A proline on the surface of ArsD, the arsenical resistance operon transcriptional repressor from bacteria, sits where two helices of a 68-residue minibinder come together. Every structure and binding outcome described here is a computer prediction, with no measurement behind it.

Target sequence: MKKLEVFDPAMCCSTGVCGVEVDPVLAQFSADLKWVAEQGIHVERHNLGQEPQAFAANPTVLKEIETGLDRLPIILLDGHVITTGVYPSRQQLAQKLDIKLTLEDKPPVESGSCCTPKSGCC

Starting binder: GLSIKELIRKAKEIMKKSPDEILKKIIKIVIKLYEKKHPDDDDDDDESEEDRKRKRLLERWIRILEQQ

Computed backbone of the complex, before any changes:
Amino acid sequence: MKKLEVFDPAMCCSTGVCGVEVDPVLAQFSADLKWVAEQGIHVERHNLGQEPQAFAANPTVLKEIETGLDRLPIILLDGHVITTGVYPSRQQLAQKLDIKLTLEDKPPVESGSCCTPKSGCC
Amino acid sequence: GLSIKELIRKAKEIMKKSPDEILKKIIKIVIKLYEKKHPDDDDDDDESEEDRKRKRLLERWIRILEQQ
């Protein structure tokens, strides 16, 4: 059974609230992790501000943050780093975890697109 | 609140008393990262957003160690 470990940076959003609202990027990633867990993968998530002991107990994570805290978030698959410094998309998670992505699992609208109505790109 | 240097000094003192060797490792890393970016900083005239984040981390971790 594969184990996915997510080590989040210490942010004001560690409780799921950044200011008065939930961060949409973090909300989407949280949904993606739930989807990963539904695929039978054991998912653990730790926040540096709330659970520093989880970071300290993982020598791979300690080695990464020795270069800087901007290496967070760090995502491990079975103890091996698969991403640092970014939250991967659901497609990237599926690819790294060797999970088949079904059509109903894809909210792919605007994925990789540069266009938003506000930016004037489209 | 305490300055980042005062928090670091307090953290080092508390770590000498704490049996939690695992948490001490992460605190030492954060202190080392600060000292590496400020190797001989005698004036902390402007506090960066990164330094504010480090202060909050150290304060939280000191509380955890004190409760042990």

That proline, the target's Pro52, touches Leu23 and Ile26 from the binder's second helix and Trp61 and Ile64 from its third. The second helix continues across the target's Leu62, Ile65 and Leu69, while the third forms hydrogen bonds to the backbone of a target loop at Leu48 and Gly49. All substitutions are in the binder.

Step 1. The binder's Ile29, in the second helix, rests against the target's Leu62, Ile65 and Glu66. Would Ile29Leu help or hurt the predicted interaction?

Result: Neither, really, and Ile29 stays. Leucine keeps the contacts with Ile65 and Glu66 but loses Leu62. The position seems to tolerate different branching in a hydrophobic side chain of equal size.

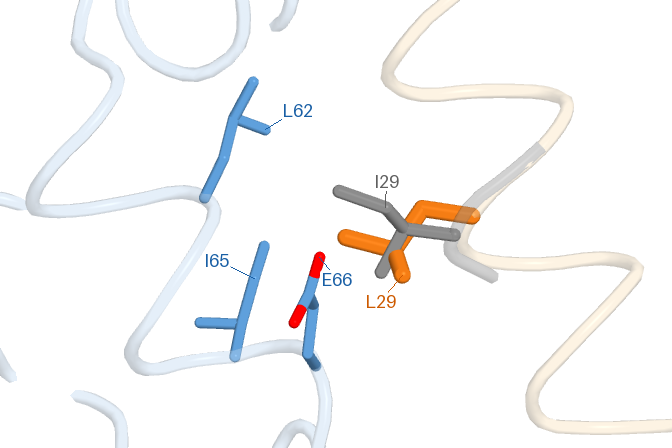
Ile29Leu beside the target's Leu62, Ile65 and Glu66, with the old side chain gray, the new one orange and target residues blue. Throughout, dashed lines are the polar contacts of just the one model drawn; a bond that most other predictions lack is treated as absent in the text.

Step 2. In the binder's third helix, Lys53 has no stable contact with the target, and Ile64 lies against Pro52. What happens to predicted binding with Lys53Glu/Ile64Met?

Result: It likely goes up, and this becomes the running best. Met64 stays on Pro52, Glu53 grazes the target's Ala10, and the binder's Asp20 gains a hydrogen bond to the target's Gln53, though some second-helix packing is lost. Flexible methionine may fit the proline ring better, but neither substitution can be credited alone.

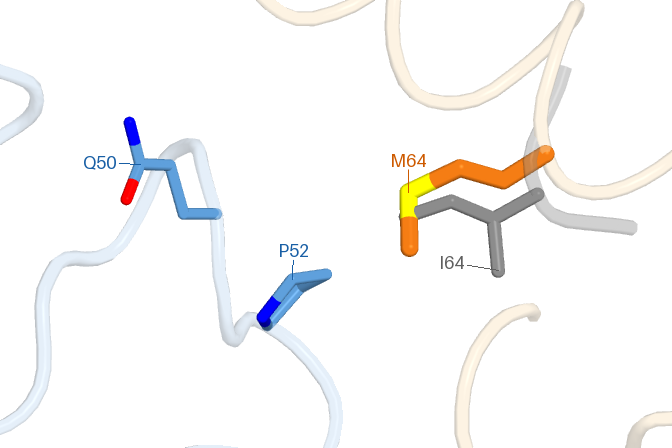
Ile64Met beside the target's Gln50 and Pro52.

Step 3. The binder's Arg60, in the third helix, lies against the target's Gly49. How does Arg60Glu compare with the running best in predicted affinity?

Result: It matches closely, so Arg60 is retained. Glutamate only brushes Gly49. Since reversing the charge changes so little, a positive charge is probably not essential here.

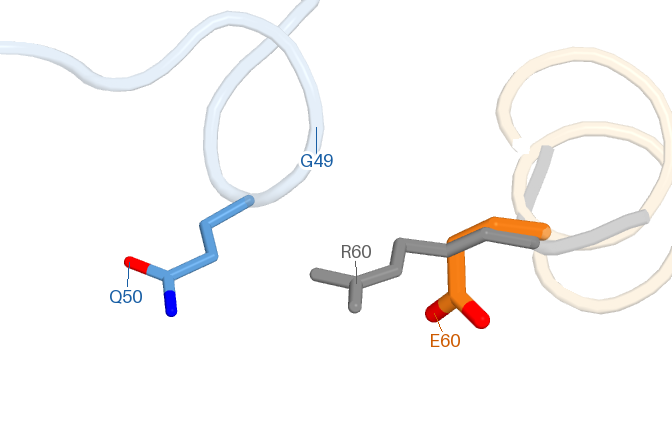
Arg60Glu near the target's Gly49 and Gln50.

Step 4. Lys32, in the binder's second helix, makes no lasting target contact. Is modelled binding enhanced by Lys32Arg?

Result: No, it is essentially unaltered, and Lys32 stays. Arginine finds no steady partner either, so exchanging one positive side chain for another presumably leaves the interface as it was.

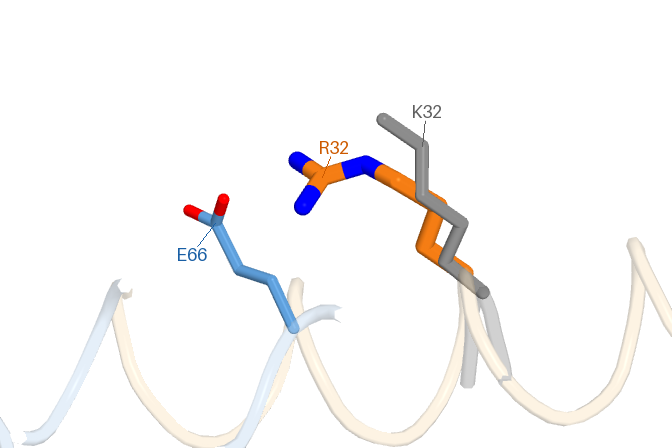
Lys32Arg with the target's Glu66.

Step 5. The binder's Lys25, in the second helix, grazes the target's Ala56 and Leu62, and its terminal Gln68 just reaches the target's Gln53. Is Lys25Leu/Gln68Tyr positive, negative or null for predicted affinity?

Result: Strongly negative, most likely, and the pair is dropped. The variant cannot be placed on the target with confidence. The light contacts of the original residues do not explain so large a loss.

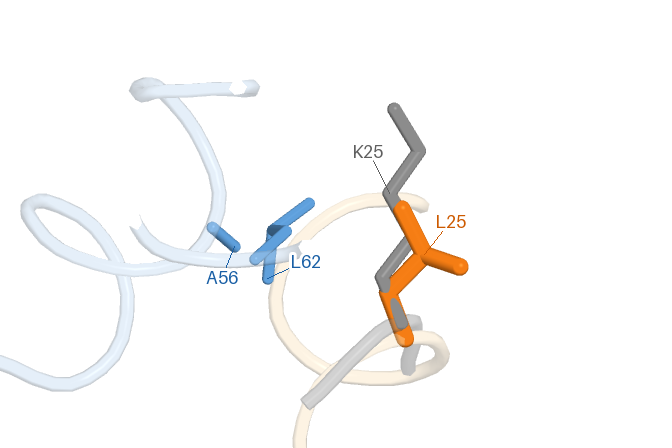
Lys25Leu, laid onto the earlier design's pose, with the target's Ala56 and Leu62.

Step 6. Leu33, in the binder's second helix, sits on the target's loop at Gly68 and Leu69, while Arg60 meets Gly49. Is Leu33Phe/Arg60Tyr expected to increase affinity?

Result: No; a decrease is expected, and the running best stands. No reliable bound arrangement emerges. Rigid aromatic rings may be hard to accommodate against these loops, though either substitution could be responsible.

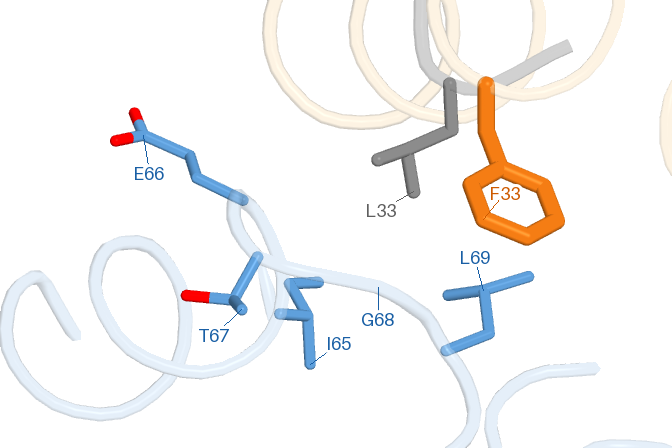
Leu33Phe with the target's Ile65 through Leu69.

Step 7. The binder's Leu23 touches Pro52, and its Leu57, in the third helix, touches the target's Ala10 and Leu48. Would Leu23Val/Leu57Val help or hurt the predicted interaction?

Result: Hurt, and badly, so both leucines remain. The variant's position on the target is uncertain. Valine is shorter than leucine and less favorable in a helix, so lost reach or weakened helices could account for the fall.

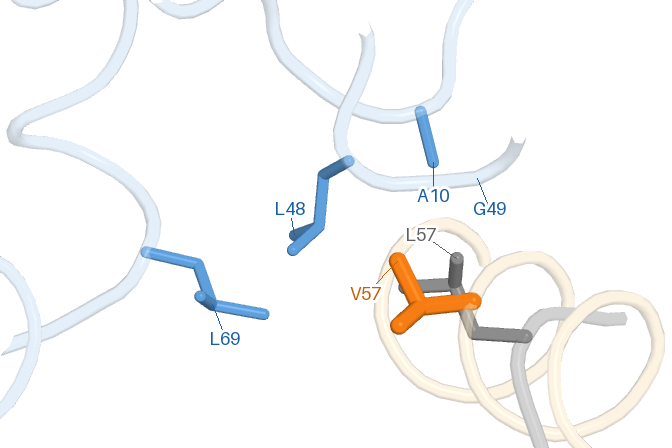
Leu57Val with the target's Ala10, Leu48, Gly49 and Leu69.

Step 8. Asp20, in a binder loop, forms a hydrogen bond with the target's Gln53. What happens to computed binding in the Asp20Tyr variant?

Result: It likely stays put, and Asp20 is kept. Tyrosine gives up the hydrogen bond and only skims Gln53, which suggests that this bond contributes little by itself.

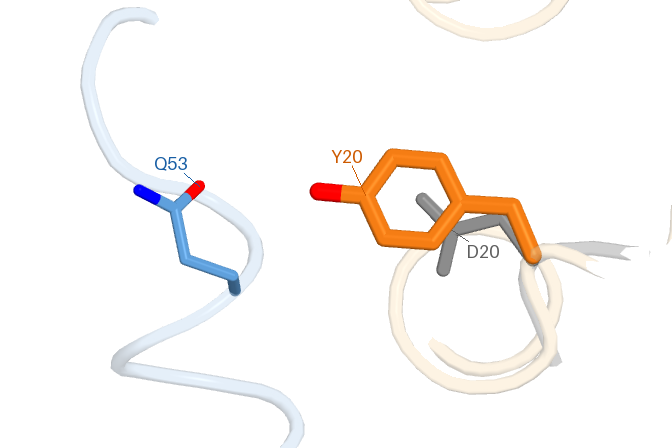
Asp20Tyr beside the target's Gln53.

Step 9. Ile22, early in the binder's second helix, contacts the target's Gln53 and Ala56. How does Ile22Leu compare with the running best in predicted affinity?

Result: It outperforms it by a wide margin and takes its place. Leu22 keeps both contacts and adds the target's Ala57. Leucine branches farther from the backbone than isoleucine, which probably helps it cover the small methyl groups of the two alanines, and it also suits a helix well.

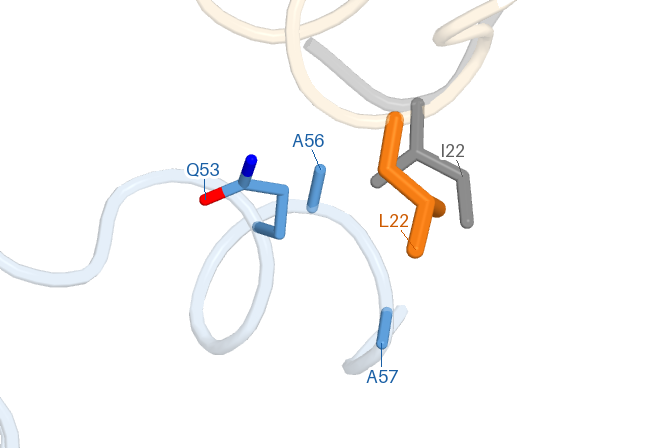
Ile22Leu with the target's Gln53, Ala56 and Ala57.

Step 10. The binder's Ile26, a turn farther along that helix, nestles against the target's Leu48 and Pro52. Is modelled binding enhanced by Ile26Trp?

Result: No, it is greatly diminished, and Ile26 stays. The complex can no longer be modelled with confidence. This position lies in the middle of the interface, where there is probably no room for tryptophan's double ring.

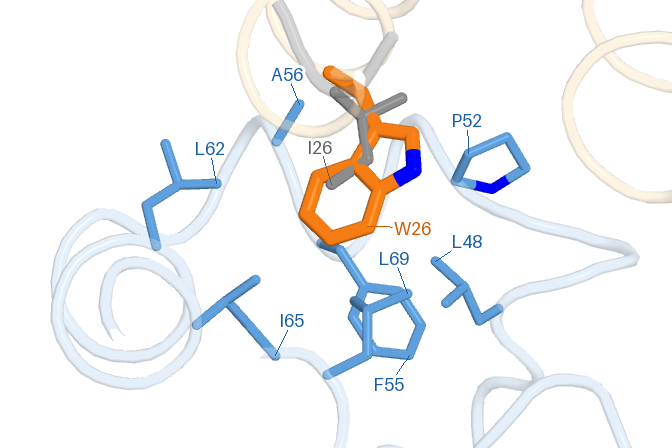
Ile26Trp among the target's Leu48, Pro52, Phe55, Ala56, Leu62, Ile65 and Leu69.

Step 11. The binder's Leu22 covers the target's Gln53, Ala56 and Ala57, while His38, in a binder loop, has no regular partner on the target. Is Leu22Glu/His38Asn positive, negative or null for predicted affinity?

Result: Strongly negative, most likely, and neither is kept. Glu22 loses Ala57, neighboring contacts rearrange, and Asn38 stays out of contact. A charge against the nonpolar alanines is the likelier cause, although an effect of Asn38 is not excluded.

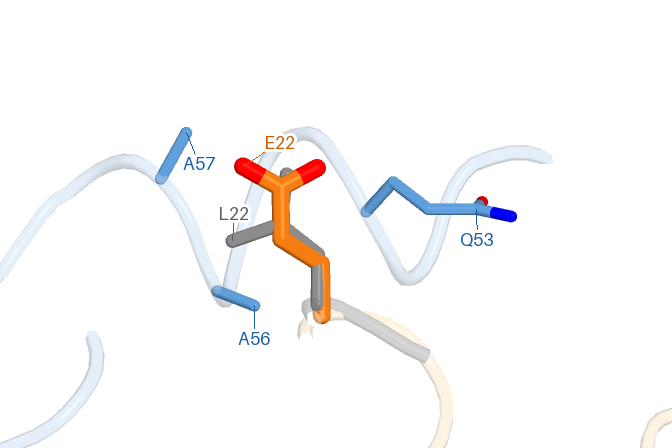
Leu22Glu with the target's Gln53, Ala56 and Ala57.

Step 12. In the binder's third helix, Arg54 has no stable target contact, while Trp61 touches Leu48 and Pro52 and hydrogen bonds to the target's backbone at Leu48 and Gly49. Is Arg54Tyr/Trp61Tyr expected to increase affinity?

Result: Yes, an increase is expected, and both enter the running best. Tyr54 reaches the target's Leu69, and Tyr61 preserves the Leu48 hydrogen bond and the Pro52 contact. The binder's Ile26 trades Leu48 for the target's Phe55 and Ala56, and Met64 adds Gln50. The gain may come from the new Leu69 contact, from closer seating around a smaller ring, or from both.

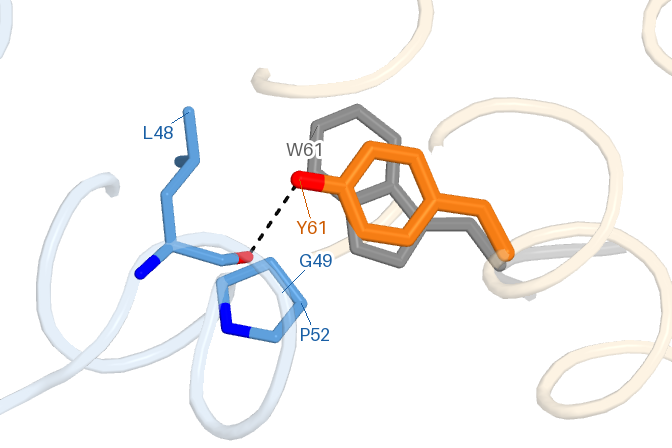
Trp61Tyr with the target's Leu48, Gly49 and Pro52.

Step 13. The binder's Leu23 lies against the target's Pro52 and Gln53, and its Leu33 against Gly68 and Leu69. Would Leu23Tyr/Leu33Asp help or hurt the predicted interaction?

Result: Hurt, severely, and the pair is discarded. Tyr23 keeps the same partners, while Asp33 hydrogen bonds to the Leu69 backbone but loses Gly68. The binder's Leu22 and Met64 also lose some packing. The new bond may not repay stripping water from a charge, and tyrosine may crowd the proline.

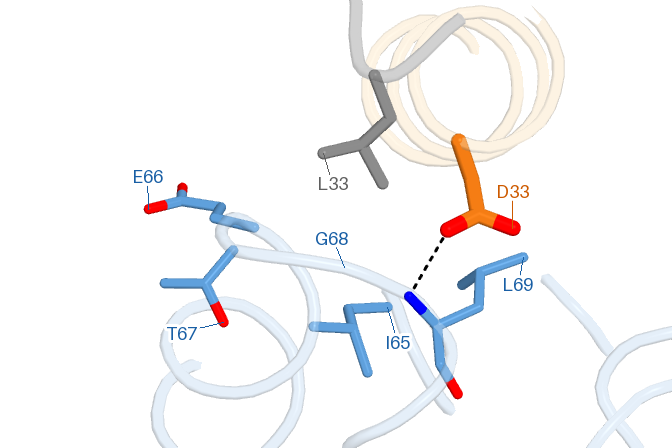
Leu33Asp with the target's Ile65 through Leu69.

Step 14. The binder's Leu22 still covers Gln53, Ala56 and Ala57 on the target, and its Arg56, in the third helix, brushes the target's Met11. What happens to predicted binding with Leu22Glu/Arg56Met?

Result: It likely goes down, and the running best is unchanged. Met56 settles against the target's Ala10 and Met11, but Glu22 again loses Ala57. Both variants carrying Glu22 fare poorly, which points to a need for a nonpolar residue there. The worth of Met56 alone is unknown.

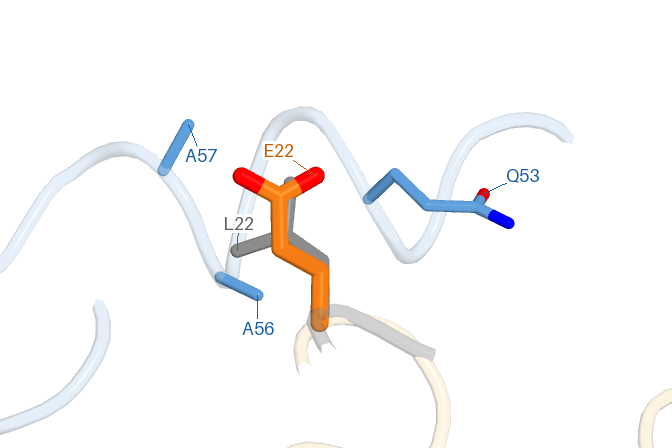
Leu22Glu beside the target's Gln53, Ala56 and Ala57.

Step 15. The binder's Ile29 meets the target's Ile65 and Glu66, and its Met64 meets Gln50 and Pro52. How does Ile29His/Met64His compare with the running best in computed affinity?

Result: It falls far short and is set aside. His29 hydrogen bonds to the target's backbone at Leu62, and His64 at Gly49, but they lose Glu66 and Gln50 respectively. Polar rings seem a poor replacement for hydrophobic side chains at one or both positions, even with the added bonds.

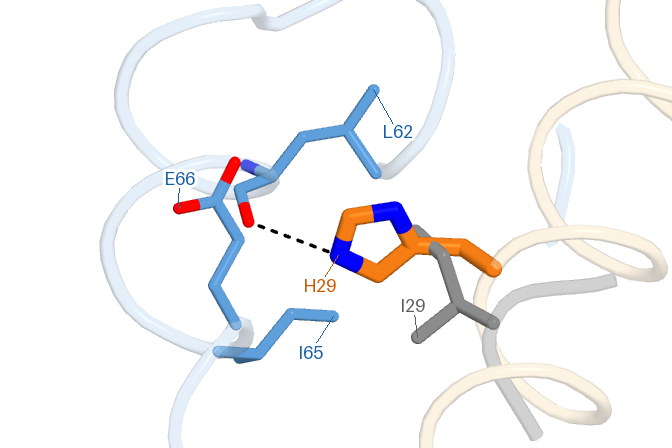
Ile29His with the target's Leu62, Ile65 and Glu66.

Step 16. Along the binder's second helix, Leu23 touches the target's Pro52 and Gln53, and Ile29 touches Ile65 and Glu66. Is modelled binding enhanced by Leu23Tyr/Ile29Arg?

Result: No, it is sharply diminished, and neither carries forward. Tyr23 holds its contacts. Arg29 touches Ile65 and bonds to the Leu62 backbone, but forms no salt bridge with Glu66. A charge on this largely hydrophobic patch may be costly, yet Tyr23 also appears in step 13 and could explain both losses.

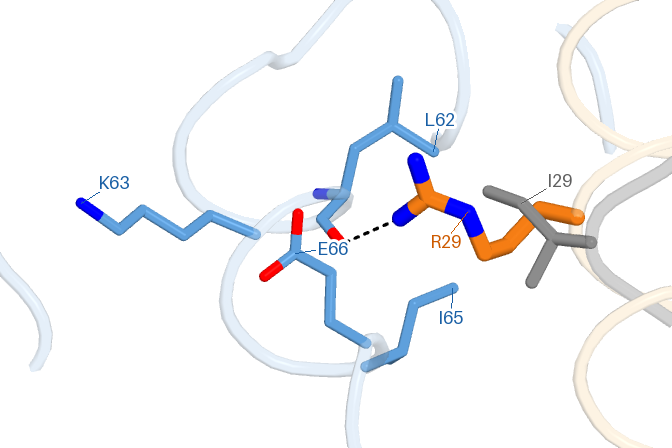
Ile29Arg with the target's Leu62, Lys63, Ile65 and Glu66.

Step 17. The binder's Asp20 hydrogen bonds to the target's Gln53, and its Arg60 now both rests on Gly49 and bonds to that residue's backbone. Is Asp20Thr/Arg60His positive, negative or null for predicted affinity?

Result: Strongly negative, most likely, so the running best holds. Thr20 loses touch with the target, His60 keeps the backbone bond without the packing, and the binder's Met64 loses Gln50. Each position tolerated a different substitution earlier, so the cause may lie in these particular residues, their combination or the since-altered interface. The contacts do not settle it.

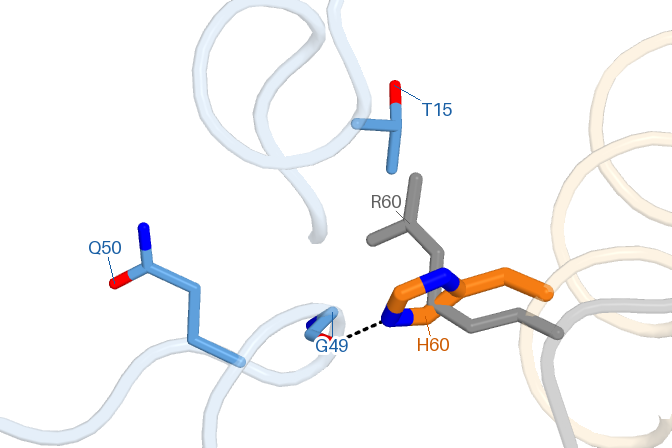
Arg60His with the target's Thr15, Gly49 and Gln50.

The best design overall is the one from step 12, which carries Ile22Leu/Lys53Glu/Arg54Tyr/Trp61Tyr/Ile64Met. It is predicted to bind far better than the starting binder, and its interface is modelled with confidence.

Final binder: GLSIKELIRKAKEIMKKSPDELLKKIIKIVIKLYEKKHPDDDDDDDESEEDREYKRLLERYIRMLEQQ

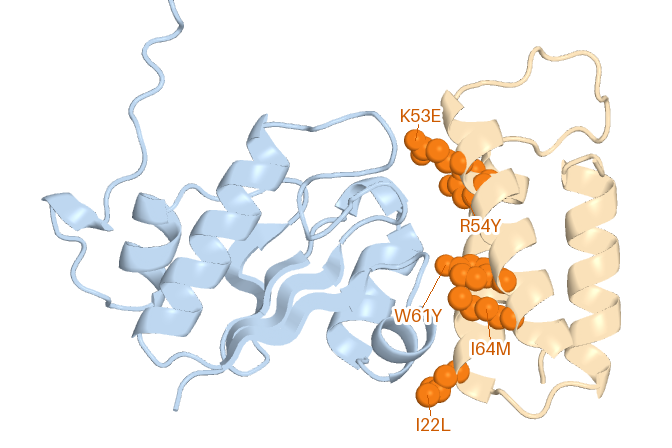
The whole final complex, with the target pale blue, the binder pale orange and the side chains that differ from the start as orange spheres.

For this target, the predictions favor medium-sized hydrophobic side chains along the binder's second helix. Leu22, over the target's Ala56 and Ala57, is the only gain traced to a single substitution. Leu23 and Ile26 flank the target's Pro52, isoleucine or leucine at position 29 covers Ile65, and Leu33 meets the loop at Gly68 and Leu69. On the third helix, the favored design has Tyr61 and Met64 around the proline, Tyr54 on Leu69, Glu53 by Met11, and hydrogen bonds from Arg60 and Tyr61 to the target's backbone, although the substitutions on this helix were only assessed in pairs.

The predictions argue against tryptophan at binder position 26. With less certainty, because the substitutions came in pairs, they also disfavor charged or polar residues at 22, 29 and 33, tyrosine at 23, and shortening the leucines at 23 and 57 together. Extra backbone hydrogen bonds do not rescue the variants that make these hydrophobic positions polar, so what the predictions favor most is well-fitted nonpolar packing on and around the target's Pro52.